# Nanobody mutations against a Salmonella phage tail protein

The target was a phage tail protein from Salmonella enterica.

Target sequence: MSSLKKALLSATPEAVPCHLLGIDAFIRRMSAMELIQYDEGISAAREKDDARATVMLSAGLILSAMVTDKGVPYAREDLPTEEEIAGKFDHGAIIDAVSKIQRCSYGTLEEAEKN

Starting nanobody, numbered sequentially along the chain: QVQLVESGGGLVQAGGSLRLSCAASGRTFIIGTMGWFRQAQGKEREFVATINLIGDSTYYTNSVKGRFTISRDDATNTVYLQMNSLKPEDTAIYYCAASPLQLPGGRMLESEVAYWGQGTQVTVSS

Computed backbone of the complex, before any changes:
């Protein structure tokens, strides 16, 4: 077993404190592949004017970014579904949450939180 | 909050060119994407072009591809729309728009726009 391979793939992501969706929570940086998949999904949905798909993809991104204060993902049963998020929160709240997750992943979260 | 101010509109003959500018001021660090919409008289406002902060990726509506170019000056928080080979169908009020979302490679929906400019008239005579 390669110790470098294990070290690189075992690192726990940093938990970043963030106020989103009306609560104080922790989020993580998204992987490069997660960002690509989200961007491609959103682009396809927006080309079709599929507002439902854009909201569901956004809710999915938010839920996938949430971690404990130790950077550990939540079990699926401990999180609401994408439909529950879309049914509870208005569009502005969802946009705000997504923008904070994006900024965290691109290194600008500290400026966004100071808003 | 963010204020957006457009300039560069006017009257031009078909086949001509114009360059629109949009200067952002205020809390500009919250902007992830900027772009342009336009509204012809009696029609709904439509998306024209967008540019994001990450990698300067751009996206254009089909009717302007190859004729319009959106660009950004990072030092001045200004976005430009270079409009070449203008047609009478391009006549509209052009609105600068800004979103907090990072949208590399995708168009901006009106529902995602947090800040609008006042609009600048572009009139293309035949």
């Amino acid at each position: 077993m390669s110790s470098l391979k294990k070290a690189l793939l075992s690192a726990t992501p940093e938990a970043v404190p963030c106020h989103l969706l009306g609560i104080d929570a922790f989020i993580r940086r998204m992987s490069a592949m997660e960002l690509i998949q989200y961007d491609e999904g959103i682009s396809a949905a927006r080309e079709k004017d599929d507002a439902r798909a854009t909201v569901m993809l956004s809710a999915g991104l938010i839920l996938s970014a949430m971690v404990t204060d130790k950077g550990v993902p939540y079990a699926r049963e401990d999180l609401p579904t994408e439909e529950e998020i879309a049914g509870k929160f208005d569009h502005g709240a969802i946009i705000d949450a997504v923008s904070k997750i994006q900024r965290c992943s691109y290194g600008t979260l500290e400026e966004a939180e100071k808003n | 909050q963010v204020q957006l101010v457009e300039s560069g509109g006017g009257l031009v003959q078909a086949g001509g060119s114009l360059r629109l500018s949009c200067a952002a001021s205020g809390r500009t660090f919250i902007i992830g994407t900027m772009g342009w919409f336009r509204q012809a008289q009696g029609k709904e406002r439509e998306f024209v072009a967008t540019i994001n902060l990450i990698g300067d990726s751009t996206y254009y509506t089909n009717s302007v591809k190859g004729r319009f170019t959106i660009s950004r000056d990072d030092a001045t928080n200004t976005v430009y729309l270079q409009m070449n080979s203008l047609k009478p169908e391009d006549t509209a009020i052009y609105y600068c728009a800004a979103s907090p979302l990072q949208l590399p490679g995708g168009r901006m929906l009106e529902s995602e726009v947090a800040y609008w400019g006042q609009g600048t008239q572009v009139t293309v005579s035949s």

All structures were predicted, and each effect came from comparing computed interfaces rather than from measurement.

## Across the CDR loops

Round 1 made L101V and S111K in the binder's CDR3. The starting design could not be placed reliably on the target, so neither old residue had known partners. Predicted affinity fell, and the start was kept. The variant's placement was also uncertain, and the effects of the shorter hydrophobic side chain and the added positive charge could not be separated.

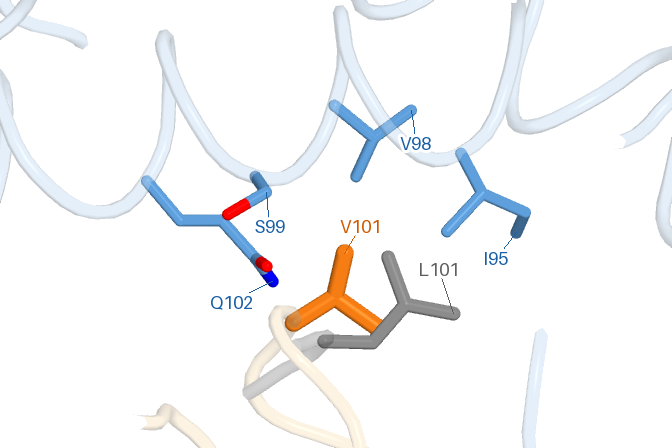
L101V is shown with the old side chain in gray, the new one in orange, and target Ile95, Val98, Ser99 and Gln102 in blue. In every panel, a dashed line is a polar contact in that particular model; a bond that most other predictions lack is treated as absent in the text.

Round 2 tried I54L in CDR2, where Ile54 had no assignable contacts. Computed binding went down, and the mutation was dropped. Leucine differs from isoleucine only in where it branches, and with the pose still unsettled, no contact explained the loss.

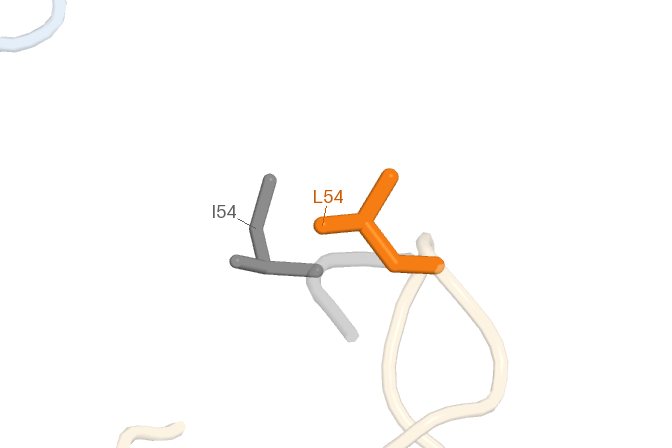
I54L is shown with the old binder laid onto the new pose and no target residue near enough to draw.

In round 3, E112G removed an acidic CDR3 side chain whose partners were unknown. It was predicted to destabilize the complex and was discarded. No dependable pose emerged, though either the lost charge or glycine's flexibility could have contributed.

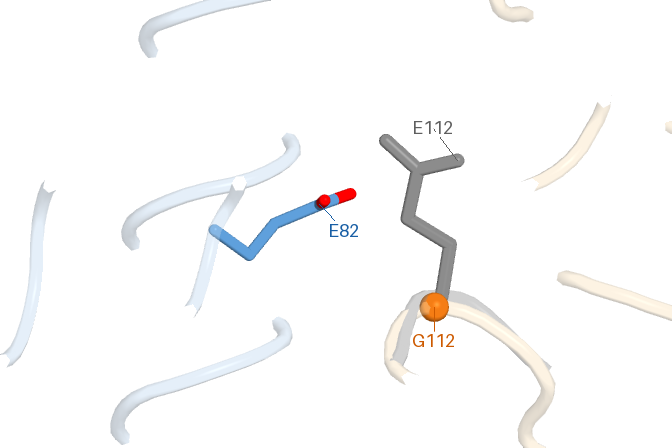
E112G is shown near target Glu82, with the old binder laid onto the new pose.

Round 4 paired I31T in CDR1 with E112D in CDR3, again at positions without established contacts. Predicted affinity fell relative to the start, which stayed in place. The binding mode remained unclear, and neither the more polar threonine nor the shorter acid could be singled out.

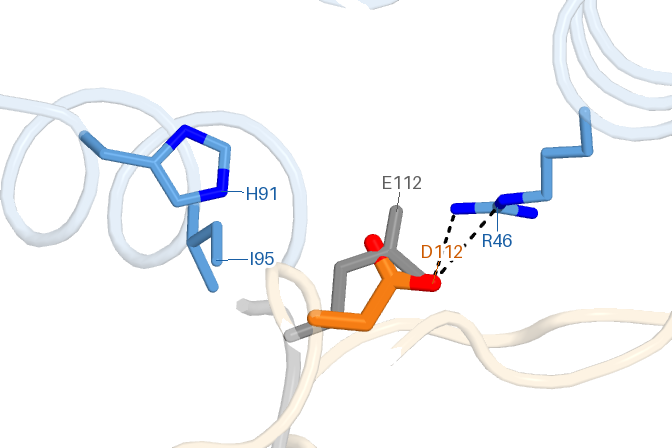
E112D is shown with target Arg46, His91 and Ile95.

Round 5 introduced P100V and R107Q at CDR3 positions with no defined partners. The pair sent computed binding down and was set aside. It removed both a backbone constraint and a positive charge, but the pose was too uncertain to suggest which mattered.

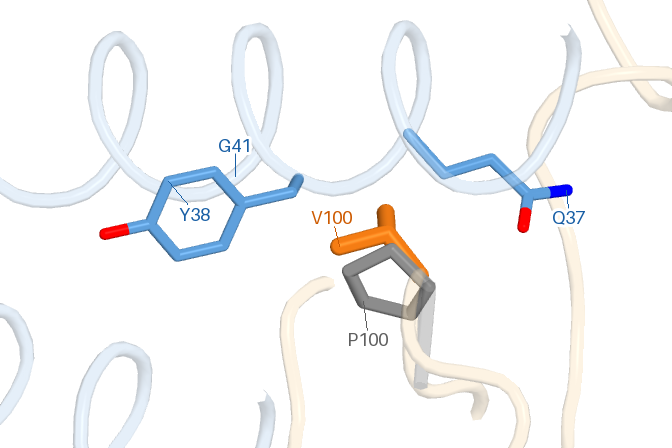
P100V is shown with target Gln37, Tyr38 and Gly41, the old binder laid onto the new pose.

Round 6 made G105L in CDR3, adding a hydrophobic side chain where no contact was known. Predicted affinity was essentially unchanged, so the start remained the best design so far. The leucine did not settle the nanobody onto any site.

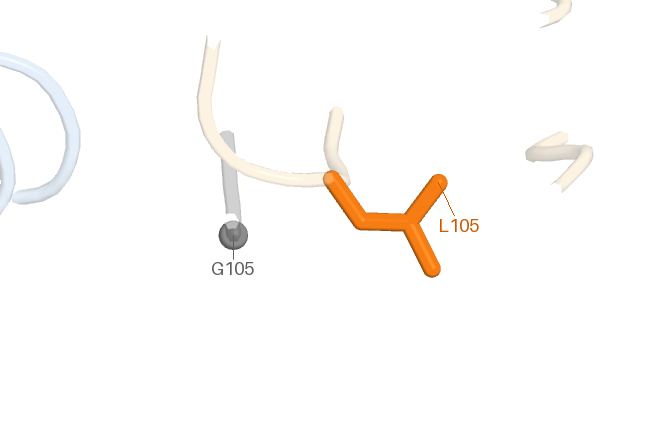
G105L is shown with no target residue close enough to draw.

Round 7 combined R107K and S111T in CDR3, where neither old residue had an identifiable partner. Predicted affinity rose sharply, and this became the best design so far. The nanobody now had a well-defined pose. Its Lys107 lay against target Arg46 and formed a salt bridge with Asp49 in a target loop, while its Thr111 rested against target His91. Lysine's reach may suit Asp49, and threonine's extra methyl group may improve packing, but neither mutation was tested alone.

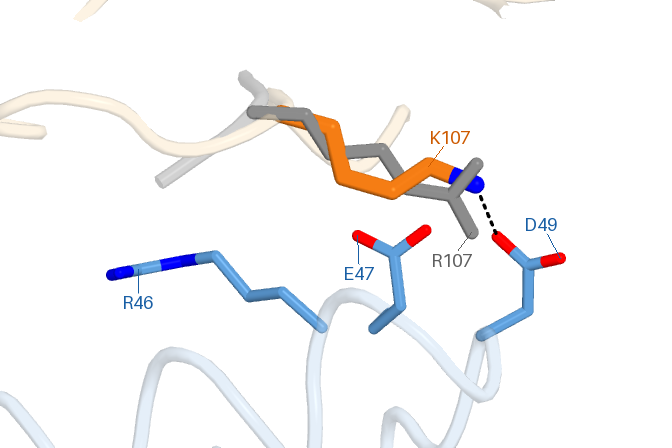
R107K is shown with target Arg46, Glu47 and Asp49.

## CDR3 and the helix around target Ile95

Round 8 tested L101T in CDR3, where Leu101 had nestled against Ile95, Val98 and Ser99 on a target helix. Computed binding went down steeply, and leucine was retained. The variant no longer had a reliable pose. Threonine is shorter and more polar, and probably could not cover this largely hydrophobic patch.

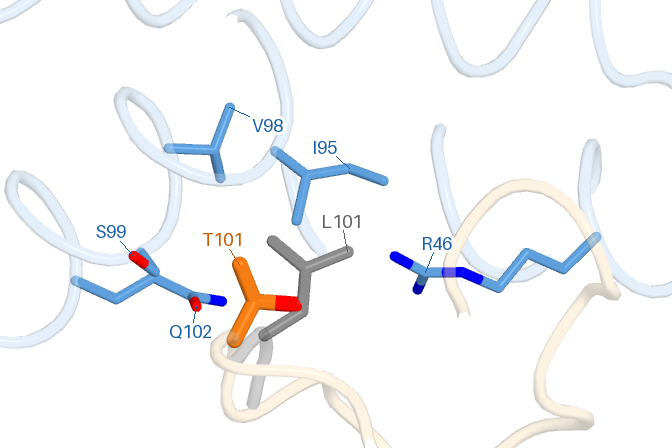
L101T is shown laid onto the earlier design's pose, with target Arg46, Ile95, Val98, Ser99 and Gln102.

Next door, round 9 made P100G, replacing a proline that had leaned on target Ile95. This was predicted to destabilize the complex greatly, so proline stayed. The placement again became uncertain. Glycine offers neither the ring's nonpolar surface nor its rigidity, and may have loosened the stretch that presents the binder's Leu101.

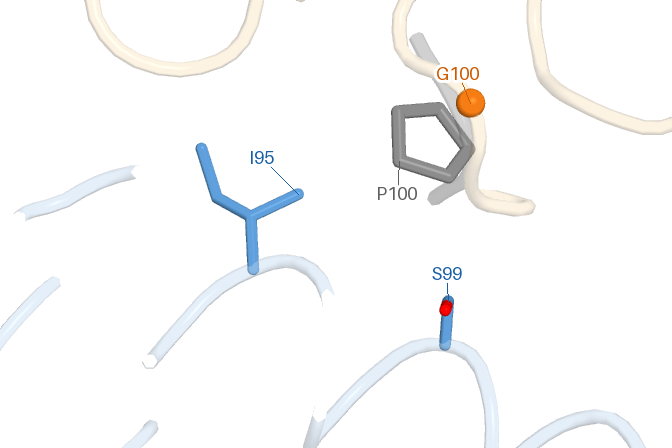
P100G is shown laid onto the earlier design's pose, with target Ile95 and Ser99.

## CDR1, CDR2 and their surroundings

Round 10 joined R27T in CDR1 with Y59A in CDR2. Arg27 had made no persistent contact, whereas Tyr59 had hydrogen-bonded to target Glu47. Predicted affinity fell, and both mutations were dropped. Neither new residue engaged the target consistently. Losing the tyrosine was a possible cause, but an indirect effect of R27T could not be excluded.

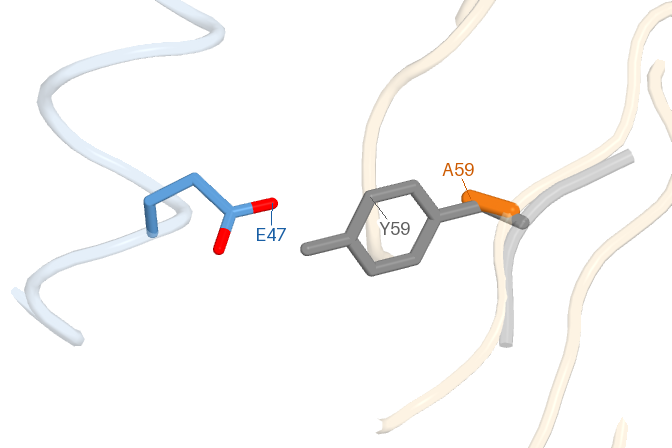
Y59A is shown with target Glu47.

Round 11 made F29L in CDR1 and L101F in CDR3. Phe29 had formed a backbone hydrogen bond with target Arg103, and Leu101 had covered target Ile95, Val98 and Ser99. A large fall in predicted affinity ruled the pair out. The variant could not be positioned with confidence. Phenylalanine may have been too bulky for the leucine's site, although F29L could also have disturbed CDR1.

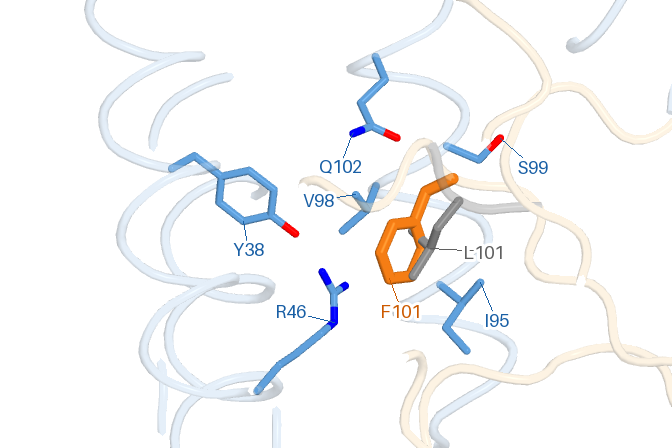
L101F is shown with target Tyr38, Arg46, Ile95, Val98, Ser99 and Gln102.

In round 12, I30D changed a CDR1 residue whose link to target Arg103 had been a backbone hydrogen bond. Computed binding went up, and the mutation joined R107K and S111T in the best design so far. Asp30 formed a salt bridge with that same arginine. The gain likely came from offering a complementary charge where isoleucine had none.

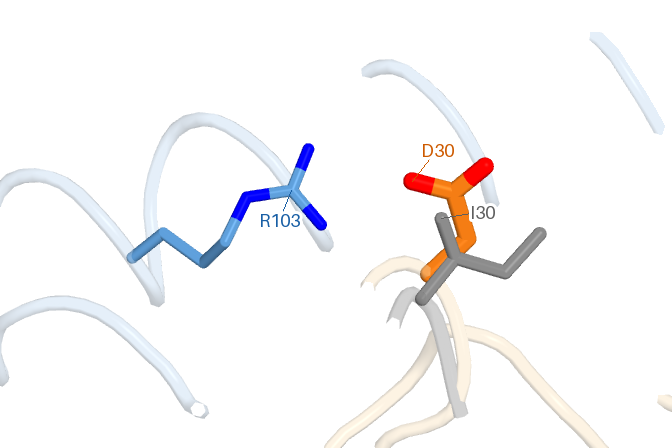
I30D is shown with target Arg103.

## Around target Arg46 and Glu47

Round 13 tried L109D in CDR3, where Leu109 had pressed against target Arg46 and Ala51. Predicted affinity fell sharply, and leucine was kept. Asp109 found no lasting partner, and the nanobody shifted. Binder Ile54, Leu101 and Pro104 gained packing with target Tyr106, Ser99 and Asp39, respectively. Meanwhile, binder Asp30 lost its salt bridge, and binder Leu103 and Thr111 lost their packing with target Arg46 and His91.

A nearby arginine was thus not enough to favor an acid. This position probably needed nonpolar bulk against the target's arginine side chain and Ala51, and target Asp49 may have repelled the new charge.

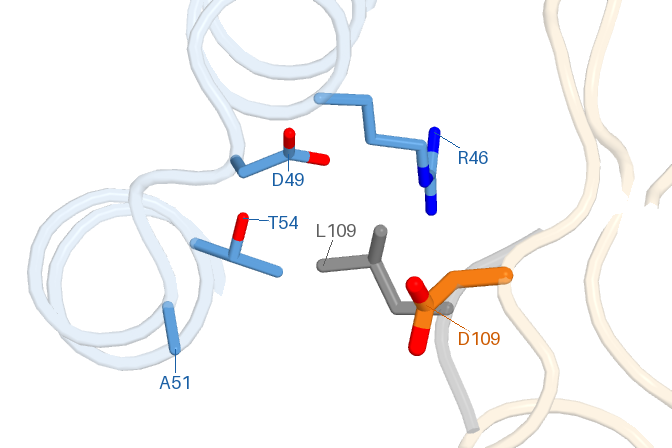
L109D is shown with target Arg46, Asp49, Ala51 and Thr54.

Round 14 made L103I in CDR3, at a leucine that had also rested on target Arg46. The mutation was predicted to stabilize the complex and was carried forward. Ile103 lay against the same arginine, so the contacts did not explain the gain. Branching closer to the backbone may have given a snugger fit or a steadier loop.

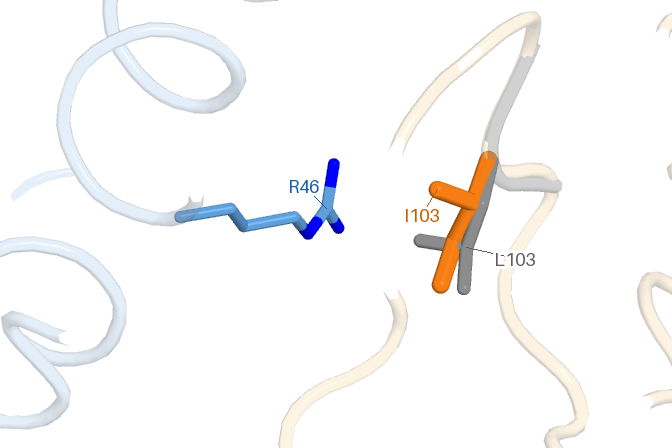
L103I is shown with target Arg46.

Round 15 returned to CDR2 with Y59N, replacing the tyrosine that hydrogen-bonded to target Glu47. Computed binding held about level, and the best design so far kept Tyr59. Asn59 made no regular contact with the target, which suggested that the hydrogen bond was dispensable. The fall in round 10 may therefore have come from R27T or from alanine in particular.

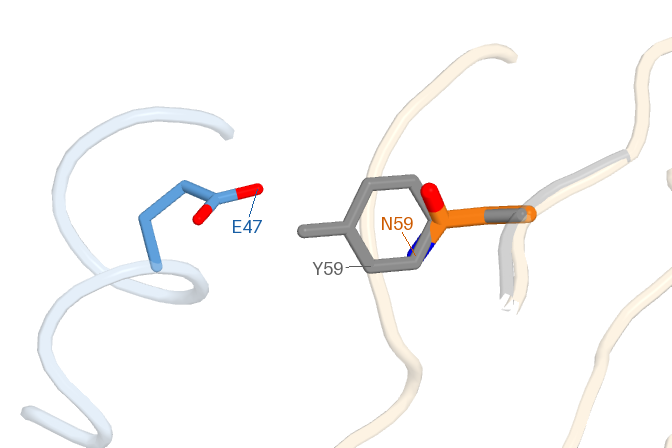
Y59N is shown with target Glu47.

In round 16, I103G removed the binder side chain that had lain against target Arg46. Computed binding went far down, so isoleucine stayed. Gly103 only grazed target Gln102, while binder Pro104 picked up a contact with target Asp39. Lost packing on the arginine and a more flexible CDR3 were both plausible causes.

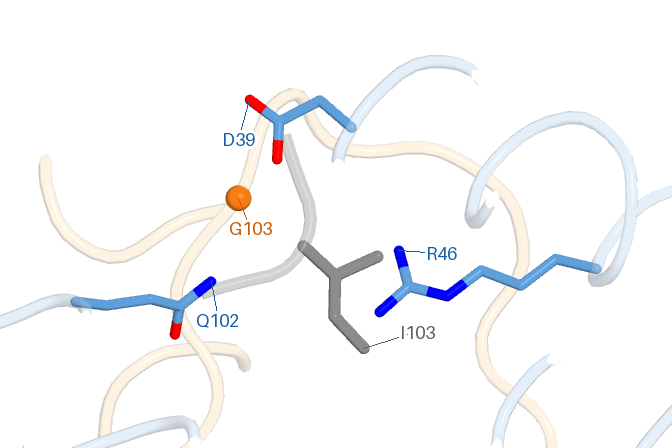
I103G is shown with target Asp39, Arg46 and Gln102.

Round 17 tested I103W, putting a large aromatic ring in place of that same isoleucine beside target Arg46. It was predicted to destabilize the complex severely and was rejected. Trp103 still met the arginine, and binder Pro104 again reached target Asp39, hinting that the loop had adjusted. Touching Arg46 was evidently not sufficient. Across leucine, isoleucine, glycine and tryptophan, the position seemed to prefer a medium-sized aliphatic side chain of a particular shape.

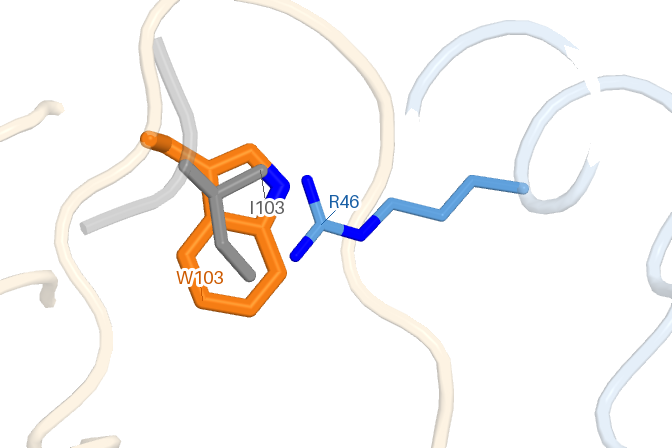
I103W is shown with target Arg46.

Round 18 made L109A in CDR3. In the best design so far, Leu109 had touched target Arg46, Asp49 and Ala51. Predicted affinity fell, and the mutation was not kept. Ala109 had no sustained contact, although binder Tyr59 gained packing with target Glu47 and binder Leu101 with target Ser99. Alanine was probably too short to fill the site. The milder loss than with L109D fit the idea that missing bulk was costly and a negative charge costlier still.

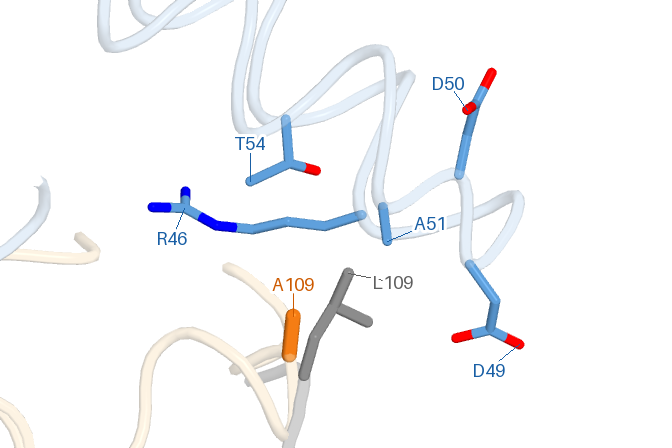
L109A is shown with target Arg46, Asp49, Asp50, Ala51 and Thr54.

## The whole interface

The best design overall came from round 14 and carried I30D, L103I, R107K and S111T. Its predicted affinity was far above that of the start, and its interface was modelled with confidence.

Final nanobody: QVQLVESGGGLVQAGGSLRLSCAASGRTFDIGTMGWFRQAQGKEREFVATINLIGDSTYYTNSVKGRFTISRDDATNTVYLQMNSLKPEDTAIYYCAASPLQIPGGKMLETEVAYWGQGTQVTVSS

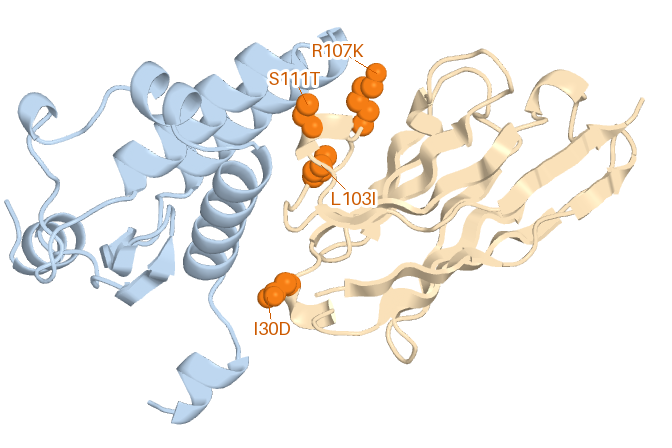
The whole final complex is shown with the target in pale blue, the binder in pale orange, and the side chains that differ from the start as orange spheres.

The predictions favored a binder whose CDR3 gathered around target Arg46. Binder Ile103, Lys107, Leu109 and Glu112 all lay against that arginine, with Glu112 forming a salt bridge to it and Lys107 forming one to target Asp49. The preferred side chains were branched and hydrophobic at positions 103 and 109, with isoleucine best among those tried at 103 and leucine at 109. Glutamate was favored at 112. Lysine at 107 and threonine at 111, the latter against target His91, were supported only as a pair.

CDR3 also followed the target's helical surface from Ile95 to Tyr106. A rigid binder Pro100 covered target Ile95 and Ser99, and an aliphatic binder Leu101 covered target Ile95 and Val98. The binder's Gln102, which was never varied, made a backbone hydrogen bond with the target's Gln102 and lay against both that residue and target Tyr106.

Outside CDR3, the predictions favored aspartate at binder position 30, although its salt bridge with target Arg103 was not among the final model's consistent contacts. Position 59 tolerated asparagine in place of tyrosine.

The changes to avoid, by these predictions, were glycine at binder positions 100, 103 or 112, a small polar residue at 101, a bulky aromatic at 103, and a short or acidic side chain at 109.